# Editing a minibinder against a halobacterial HNH endonuclease

The target is an HNH endonuclease from Halobacteria.

Target sequence: MGSWNAAKEAAGLETYYAGEFGGSDIEPKPDDVDIPEDTDWESLSGNQRWYYKNRQREIDRKEDRRARLRYWLHTYKGEECACERCGEDRPATLDFHHTGEKTMGISRMVVRGFSRDSILAEIAECEVLCANCHREEHYVVPDEPPSQG

Starting binder: SNFNEEDVFLILQAIFEFLDENDDDFEDMPIVEFLEKFAEFMIKEKGYSKKDADEIFKILKKIAKKNNMDAMMLIDAFYDFDEFFELIQEAQ

The two are predicted to dock like this:
Amino acid sequence: MGSWNAAKEAAGLETYYAGEFGGSDIEPKPDDVDIPEDTDWESLSGNQRWYYKNRQREIDRKEDRRARLRYWLHTYKGEECACERCGEDRPATLDFHHTGEKTMGISRMVVRGFSRDSILAEIAECEVLCANCHREEHYVVPDEPPSQG
Amino acid sequence: SNFNEEDVFLILQAIFEFLDENDDDFEDMPIVEFLEKFAEFMIKEKGYSKKDADEIFKILKKIAKKNNMDAMMLIDAFYDFDEFFELIQEAQ
């Protein structure tokens, strides 16, 4: 058997989501909704139209959250951070460098949309360095060559 | 037990409602906990039978395990119907 009795369980769902009774009442495709190429909006089922209308809203919500998180981190850097070695405090120059075990890089946590509390907890495991001090931390002075004639 | 396209759209519908009602709760959540909460939502809020919710749980868990996905990676797949449909077909 098909593993799922969609008609039985979906009767309640179709009532909520199929939504377009009366045949001639298909709403025009909203301008901000994308559907696959070669797909005719009016040929889609009500469930399919619901998905595409809500897909973009879900994507937009995620992108808005990510943007707010990026701005929050920028503000946090400007208000709470300075290079621990030289005092440089311009947010654009500052990075977070783990001093011990690393769970995930701060920039990656922001891109993936981690909570602010999780990011702050991870920042607490970091040293704040500007780009110059960070580069200097890893610089290895070359050996002086042997004297030759 | 193969899910057809309309079945997958109904699953995605339930998923989007789950995400909307539980905004911000999933960002750091382990994959099994995410799937357990979704299965509970399907039963309690959407009227799915336990049998159907368990079947959907198992398929999503198999997808996540086979593709080494965390919860956020799995959620991203929900936004691409063709990709998600293919993942379900491969996991059946």
């Amino acid at each position: 058997m098909g593993s799922w009795n969609a008609a039985k369980e979906a009767a309640g769902l179709e009532t909520y989501y199929a939504g377009e009774f009366g045949g001639s009442d298909i709403e025009p495709k909203p301008d901000d909704v994308d559907i696959p190429e070669d797909t005719d909006w009016e040929s889609l089922s009500g469930n399919q139209r619901w998905y595409y209308k809500n897909r973009q809203r879900e994507i937009d919500r995620k992108e808005d959250r990510r943007a707010r998180l990026r701005y929050w981190l920028h503000t946090y850097k400007g208000e709470e951070c300075a290079c621990e070695r030289c005092g440089e405090d311009r947010p654009a120059t500052l990075d977070f460098h783990h001093t011990g075990e690393k769970t995930m890089g701060i920039s990656r946590m922001v891109v993936r949309g981690f909570s602010r509390d999780s990011i702050l907890a991870e920042i607490a495991e970091c040293e704040v360095l500007c780009a110059n001090c960070h580069r200097e931390e890893h610089y290895v002075v070359p050996d002086e060559p042997p004297s030759q004639g | 037990s193969n899910f057809n396209e309309e079945d997958v759209f109904l699953i995605l519908q339930a998923i989007f409602e789950f995400l909307d009602e539980n905004d911000d709760d999933f960002e750091d959540m382990p994959i099994v906990e995410f799937l357990e909460k979704f299965a509970e939502f399907m039963i309690k809020e959407k009227g799915y039978s336990k049998k159907d919710a368990d079947e959907i749980f198992k398929i999503l868990k198999k997808i996540a395990k086979k593709n080494n996905m965390d919860a956020m990676m799995l959620i991203d797949a929900f936004y691409d119907f063709d990709e998600f449909f293919e993942l379900i077909q491969e996991a059946q």

Nothing here was measured; all structures and effects on binding are a model's predictions.

## Step 1: S1K + L12M + K46A

The binder's S1 grazes target M1 and G2, L12 in helix 1 rests on target Y51, and K46 in helix 2 meets target L13. What happens when all three change?

Prediction: The variant ranks worse, and the starting binder remains the working design. The model cannot place the variant reliably, so no contact explains the result.

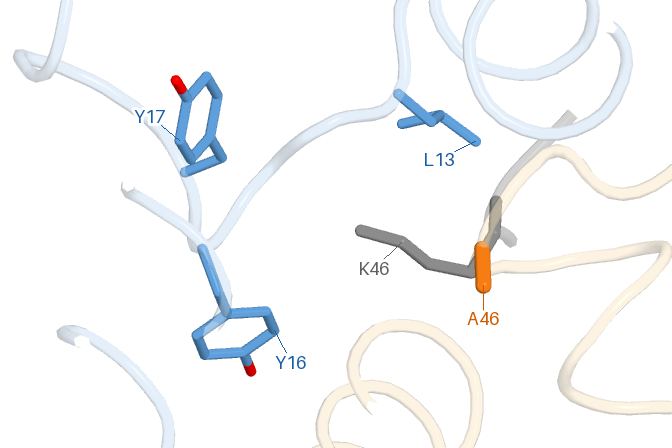
K46A near target L13, Y16 and Y17, with the old side chain gray, the new one orange and target residues blue. Throughout, dashed lines are the polar contacts of just the one model drawn; the discussion ignores those that don't recur across predictions.

## Step 2: M72N

M72, in binder helix 4, only brushes target R112. How does a shorter, polar asparagine fare?

Prediction: The edit is computed to be favorable and is kept. N72 hydrogen-bonds to target K62 and R66, suggesting that an amide suits this basic patch better than a hydrophobic chain.

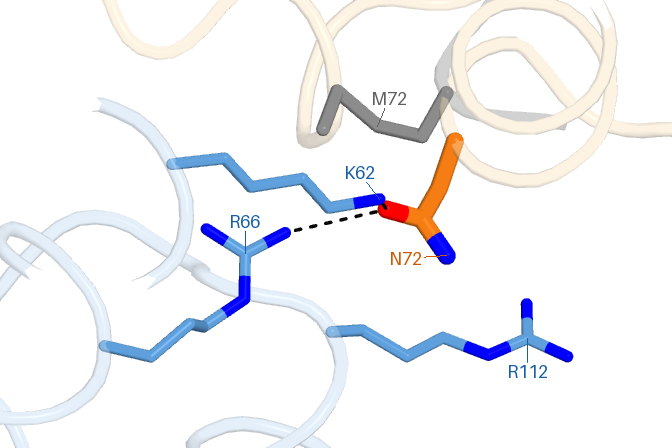
M72N beside target K62, R66 and R112.

## Step 3: E6D

E6, in binder helix 1, hydrogen-bonds to target N47. Does length matter if the charge stays?

Prediction: E6D is predicted to weaken binding and is dropped. D6 merely grazes target S45 and N47, perhaps lacking the reach in this particular pose.

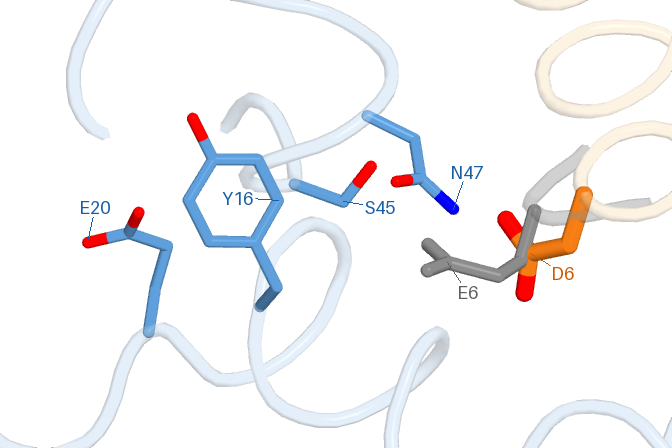
E6D with target Y16, E20, S45 and N47.

## Step 4: E5L + D7I + D80M

In binder helix 1, E5 skims target Q48 and D7 has no stable partner; loop residue D80 skims target Y51. What if these acids become hydrophobic?

Prediction: The calculation strongly disfavors the set, which is discarded. No reliable pose emerges. Losing three negative charges against an arginine-rich site may contribute.

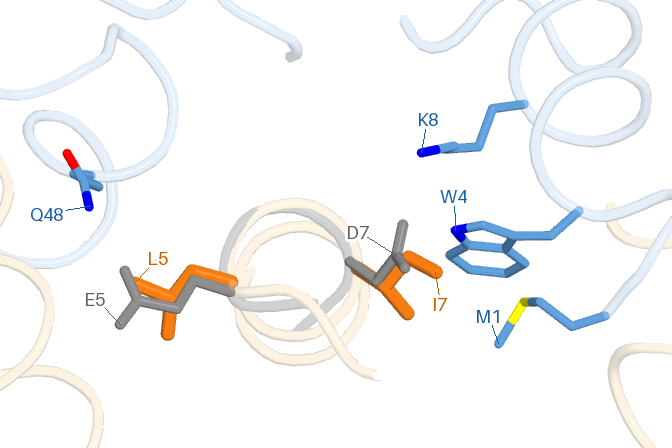
D7I + E5L overlaid on the earlier pose, near target M1, W4, K8 and Q48.

## Step 5: Q13G + D70E + Y79V

Binder Q13, in helix 1, lies against target W50, and loop residue D70 pairs with target R112. Y79, in helix 4, contacts target E58, I59 and K62 while its backbone bonds to Y51 and R55. What follows from shrinking two side chains and lengthening one?

Prediction: The variant ranks far better and becomes the working design. In a shifted pose, the G13 backbone hydrogen-bonds to target Y16 and W50. E70 rests on target F114 and hydrogen-bonds to S115 and S118. V79 keeps the tyrosine's contacts except target K62. Less bulk may allow a closer approach while glutamate reaches new partners, but no edit is tested separately.

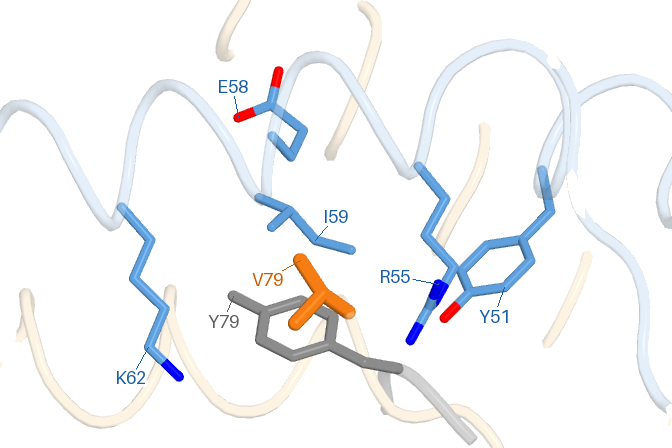
Y79V among target Y51, R55, E58, I59 and K62.

## Step 6: L19Y + K46N + Y48M

Binder L19, in helix 1, contacts target E58 and R61. K46 now leans on target Y16, and loop residue Y48 on target W4 and K8. How does reshaping these contacts play out?

Prediction: It is computed to be unfavorable and is not kept. Y19 hydrogen-bonds to target R65 and M48 finds target Y16, but N46 disengages. The binder shifts and its F9 and I11 leave target Y52 and W4, plausibly outweighing the gains.

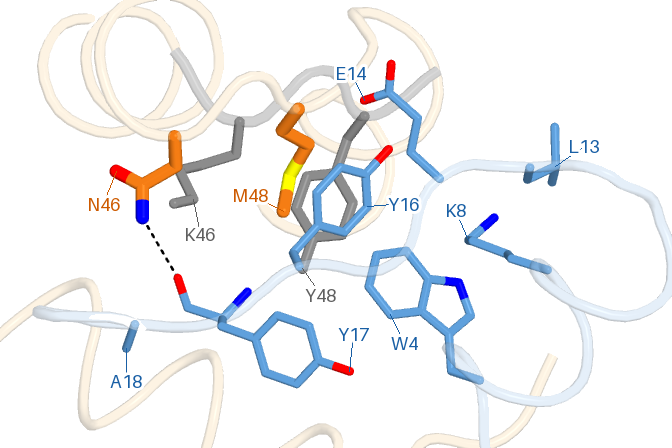
K46N + Y48M near target W4, K8 and Y16.

## Step 7: E6L + D23E + V79W

Binder E6 bonds to target S45 and N47, loop residue D23 grazes target R61, and V79 sits against target E58 and I59. What do leucine, glutamate and tryptophan do here?

Prediction: They are predicted to weaken binding greatly and are rejected. The model finds no dependable placement. Leucine cannot make side-chain hydrogen bonds, and tryptophan may crowd the target helix.

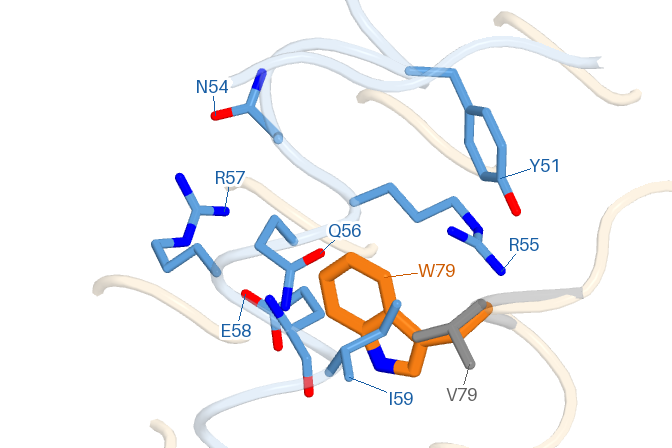
V79W overlaid on the earlier pose, near target Y51, R55, E58 and I59.

## Step 8: L10G

L10, in binder helix 1, nestles against target W4, Y16 and N47. What does removing its side chain do?

Prediction: The design ranks about the same, and L10 stays. G10 only brushes target N47, while binder N72 gains contact with target R65. The leucine's packing seems dispensable or compensated.

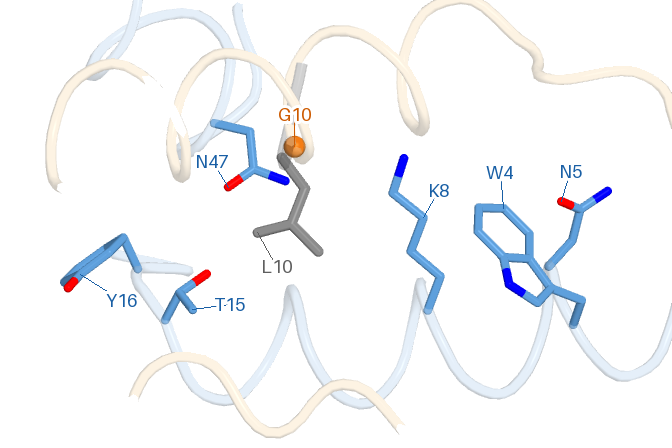
L10G with target W4, Y16 and N47.

## Step 9: K46R

Binder K46 lies against target Y16. Does it matter which positive residue sits here?

Prediction: The swap is computed to be roughly neutral and is not adopted. R46 lightly touches target L13 and Y16, suggesting that close packing here contributes little.

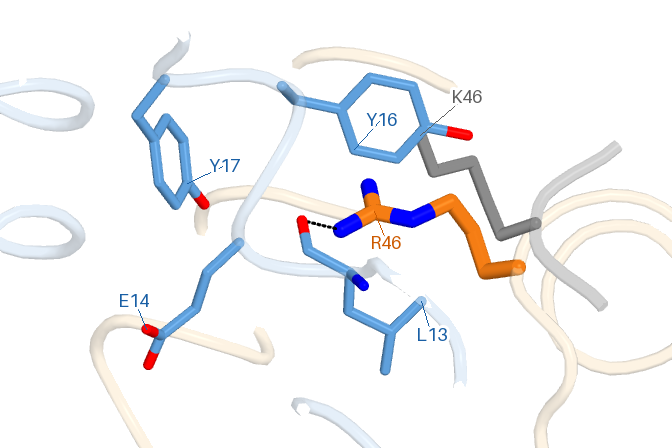
K46R near target L13, E14, Y16 and Y17.

## Step 10: S1Q + F16K + E17Q + V79P

Binder S1 grazes target M1. In helix 1, F16 spans target Y51, N54, R55 and E58, and E17 bonds to target Y16. V79 meets target E58 and I59. Where does replacing all four lead?

Prediction: Binding is predicted to stay about level, so the working design stands. Q1 remains peripheral, Q17 meets target W50, and P79 preserves valine's contacts. K16 forms a salt bridge with target E58 but approaches R57 and R61, so attraction and repulsion may cancel.

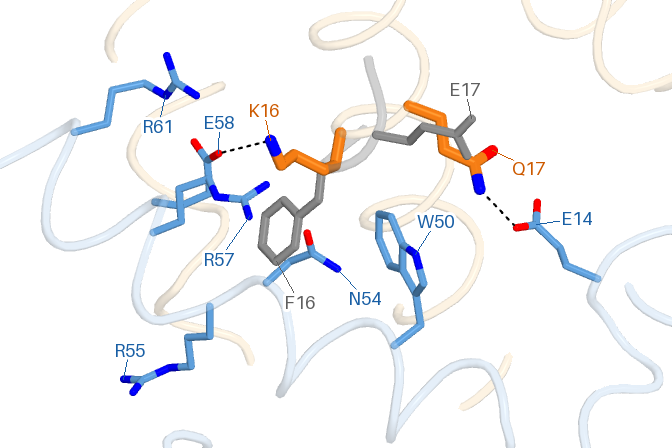
F16K + E17Q beside target W50, N54, R57, E58 and R61.

## Step 11: E6D + L10G + D24G + K65E

Binder E6 bonds to target S45 and N47, and L10 contacts target W4, Y16 and N47. Binder D24, in a loop, and K65, in helix 3, lack stable partners. How do two familiar edits behave in new company?

Prediction: The combination is favored by the calculation, and all four edits carry forward. D6 now hydrogen-bonds to target S45 and N47, G10 grazes target N47, and E65 stays free. The G24 backbone bonds to target R65, while nearby binder D25 gains a salt bridge with target R68 and E27 a bond to the target's R116 backbone. Glycines may let the loop settle and helix 1 approach. No single edit earns the credit, but E6D's contacts evidently depend on context.

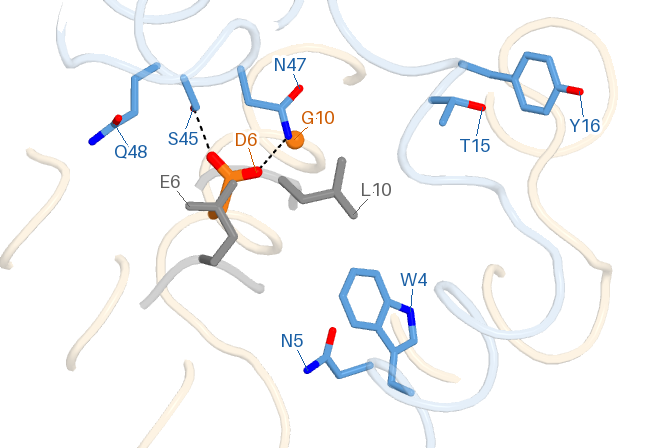
E6D + L10G near target W4, Y16, S45 and N47.

## Step 12: E27L

Binder loop residue E27 touches target S115 and holds R116 through a salt bridge and a hydrogen bond to its backbone. What does leucine offer?

Prediction: The edit ranks worse, so E27 stays. L27 lies against target L69 and R116. Although binder D28 picks up R116 in the shifted pose, this apparently cannot replace glutamate's polar bonds.

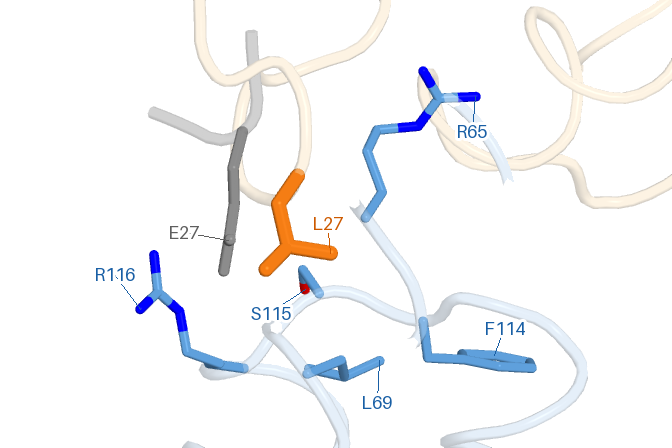
E27L with target L69, S115 and R116.

## Step 13: K44N + M69L + F84L

Binder K44 in helix 2 and F84 in helix 5 make no lasting target contact, and loop residue M69 skims target R112. What comes of editing them?

Prediction: The set is computed to be strongly unfavorable and is dropped. None of the new residues engages the target, so their contacts do not explain it. The pose moves, possibly through altered packing within the binder.

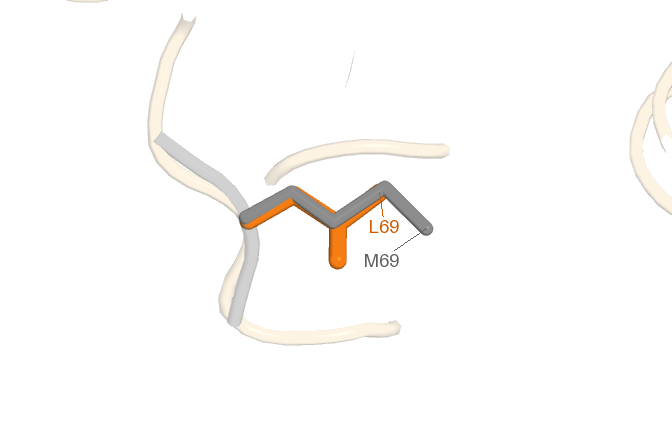
M69L with the old binder overlaid on the new pose, and no target residue near enough to draw.

## Step 14: N68F + E70N + D80E + F81W

In the binder's loops, the N68 backbone bonds to target R112, E70 engages target F114, S115 and S118, and D80 grazes target Y51. F81, in helix 5, rests on that tyrosine. How does this group fare?

Prediction: It ranks far worse and is set aside. E80 gains a salt bridge with target R55 and W81 retains target Y51, but the binder shifts, leaving F68 and N70 with glancing contacts. Their lost hydrogen bonds are a likely cost.

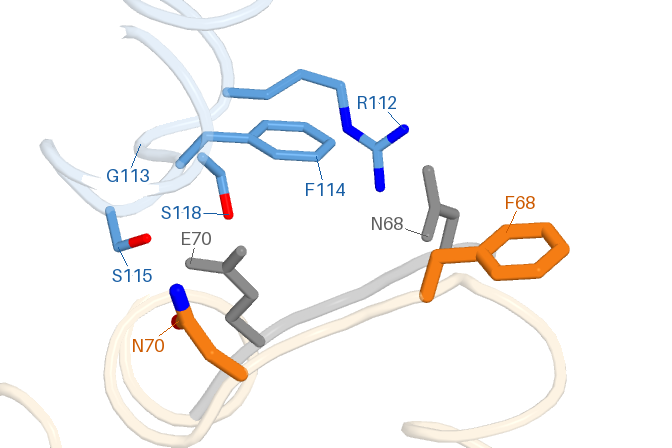
E70N + N68F near target R112, F114, S115 and S118.

## Step 15: N2R + F3L + N68G + E70D

Binder N2 and F3, in the opening loop, have no steady partners; N68 bonds to target R112, and E70 to target S115 and S118. What happens when this set keeps an acid at 70?

Prediction: It is strongly disfavored by the calculation and is not kept. The pose shifts, R2 and G68 sit free, L3 grazes target L13, and D70 only skims target F114 and S115. Charge without reach may be insufficient, though position 68 also changed.

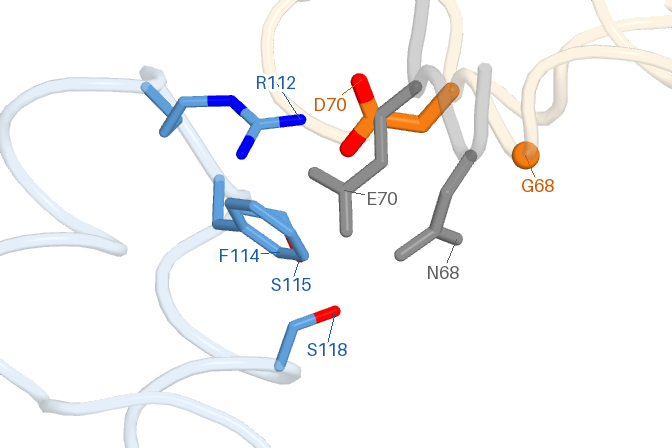
E70D + N68G near target R112, F114, S115 and S118.

## What does this target want?

The best design comes from step 11 and ranks far better than the start, with a confidently modelled interface.

Final binder: SNFNEDDVFGILGAIFEFLDENDGDFEDMPIVEFLEKFAEFMIKEKGYSKKDADEIFKILKKIAEKNNMEANMLIDAFVDFDEFFELIQEAQ

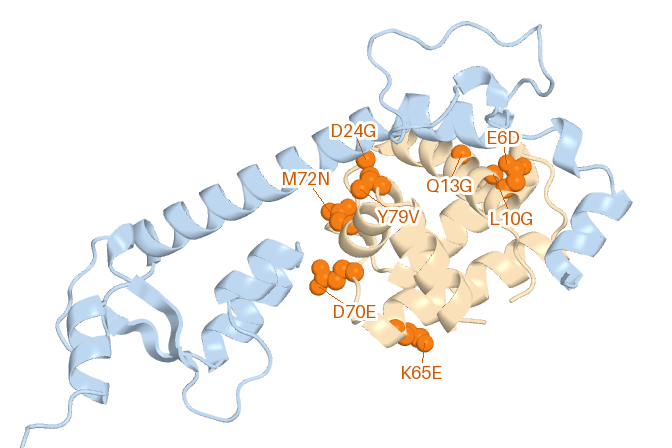
The final complex, with the target pale blue, the binder pale orange and side chains that differ from the start as orange spheres.

Around target W50 and Y51, the predictions favor hydrophobic packing from binder F9, L12, F16 and F81, with glycine at 13 and an acid at 6 that reaches target S45 and N47. Position 10 tolerates glycine, and 16 accepts lysine in one combination. At 79, compact valine or proline preserves backbone bonds to target Y51 and R55.

Along the target's basic surface, they favor polar and acidic partners. Binder D20, D25, E27 and D76 form salt bridges, G24 offers its backbone, and asparagine outranks methionine at 72. Glutamate at 70 reaches target S115 and S118, though its support comes only from combined edits.

The predictions argue against leucine at 27 and, less directly, against other acid-to-hydrophobic swaps, tryptophan at 79, and replacing N68 while shortening E70. They also counsel care with binder residues that scarcely meet the target, since editing these can move the whole modelled pose.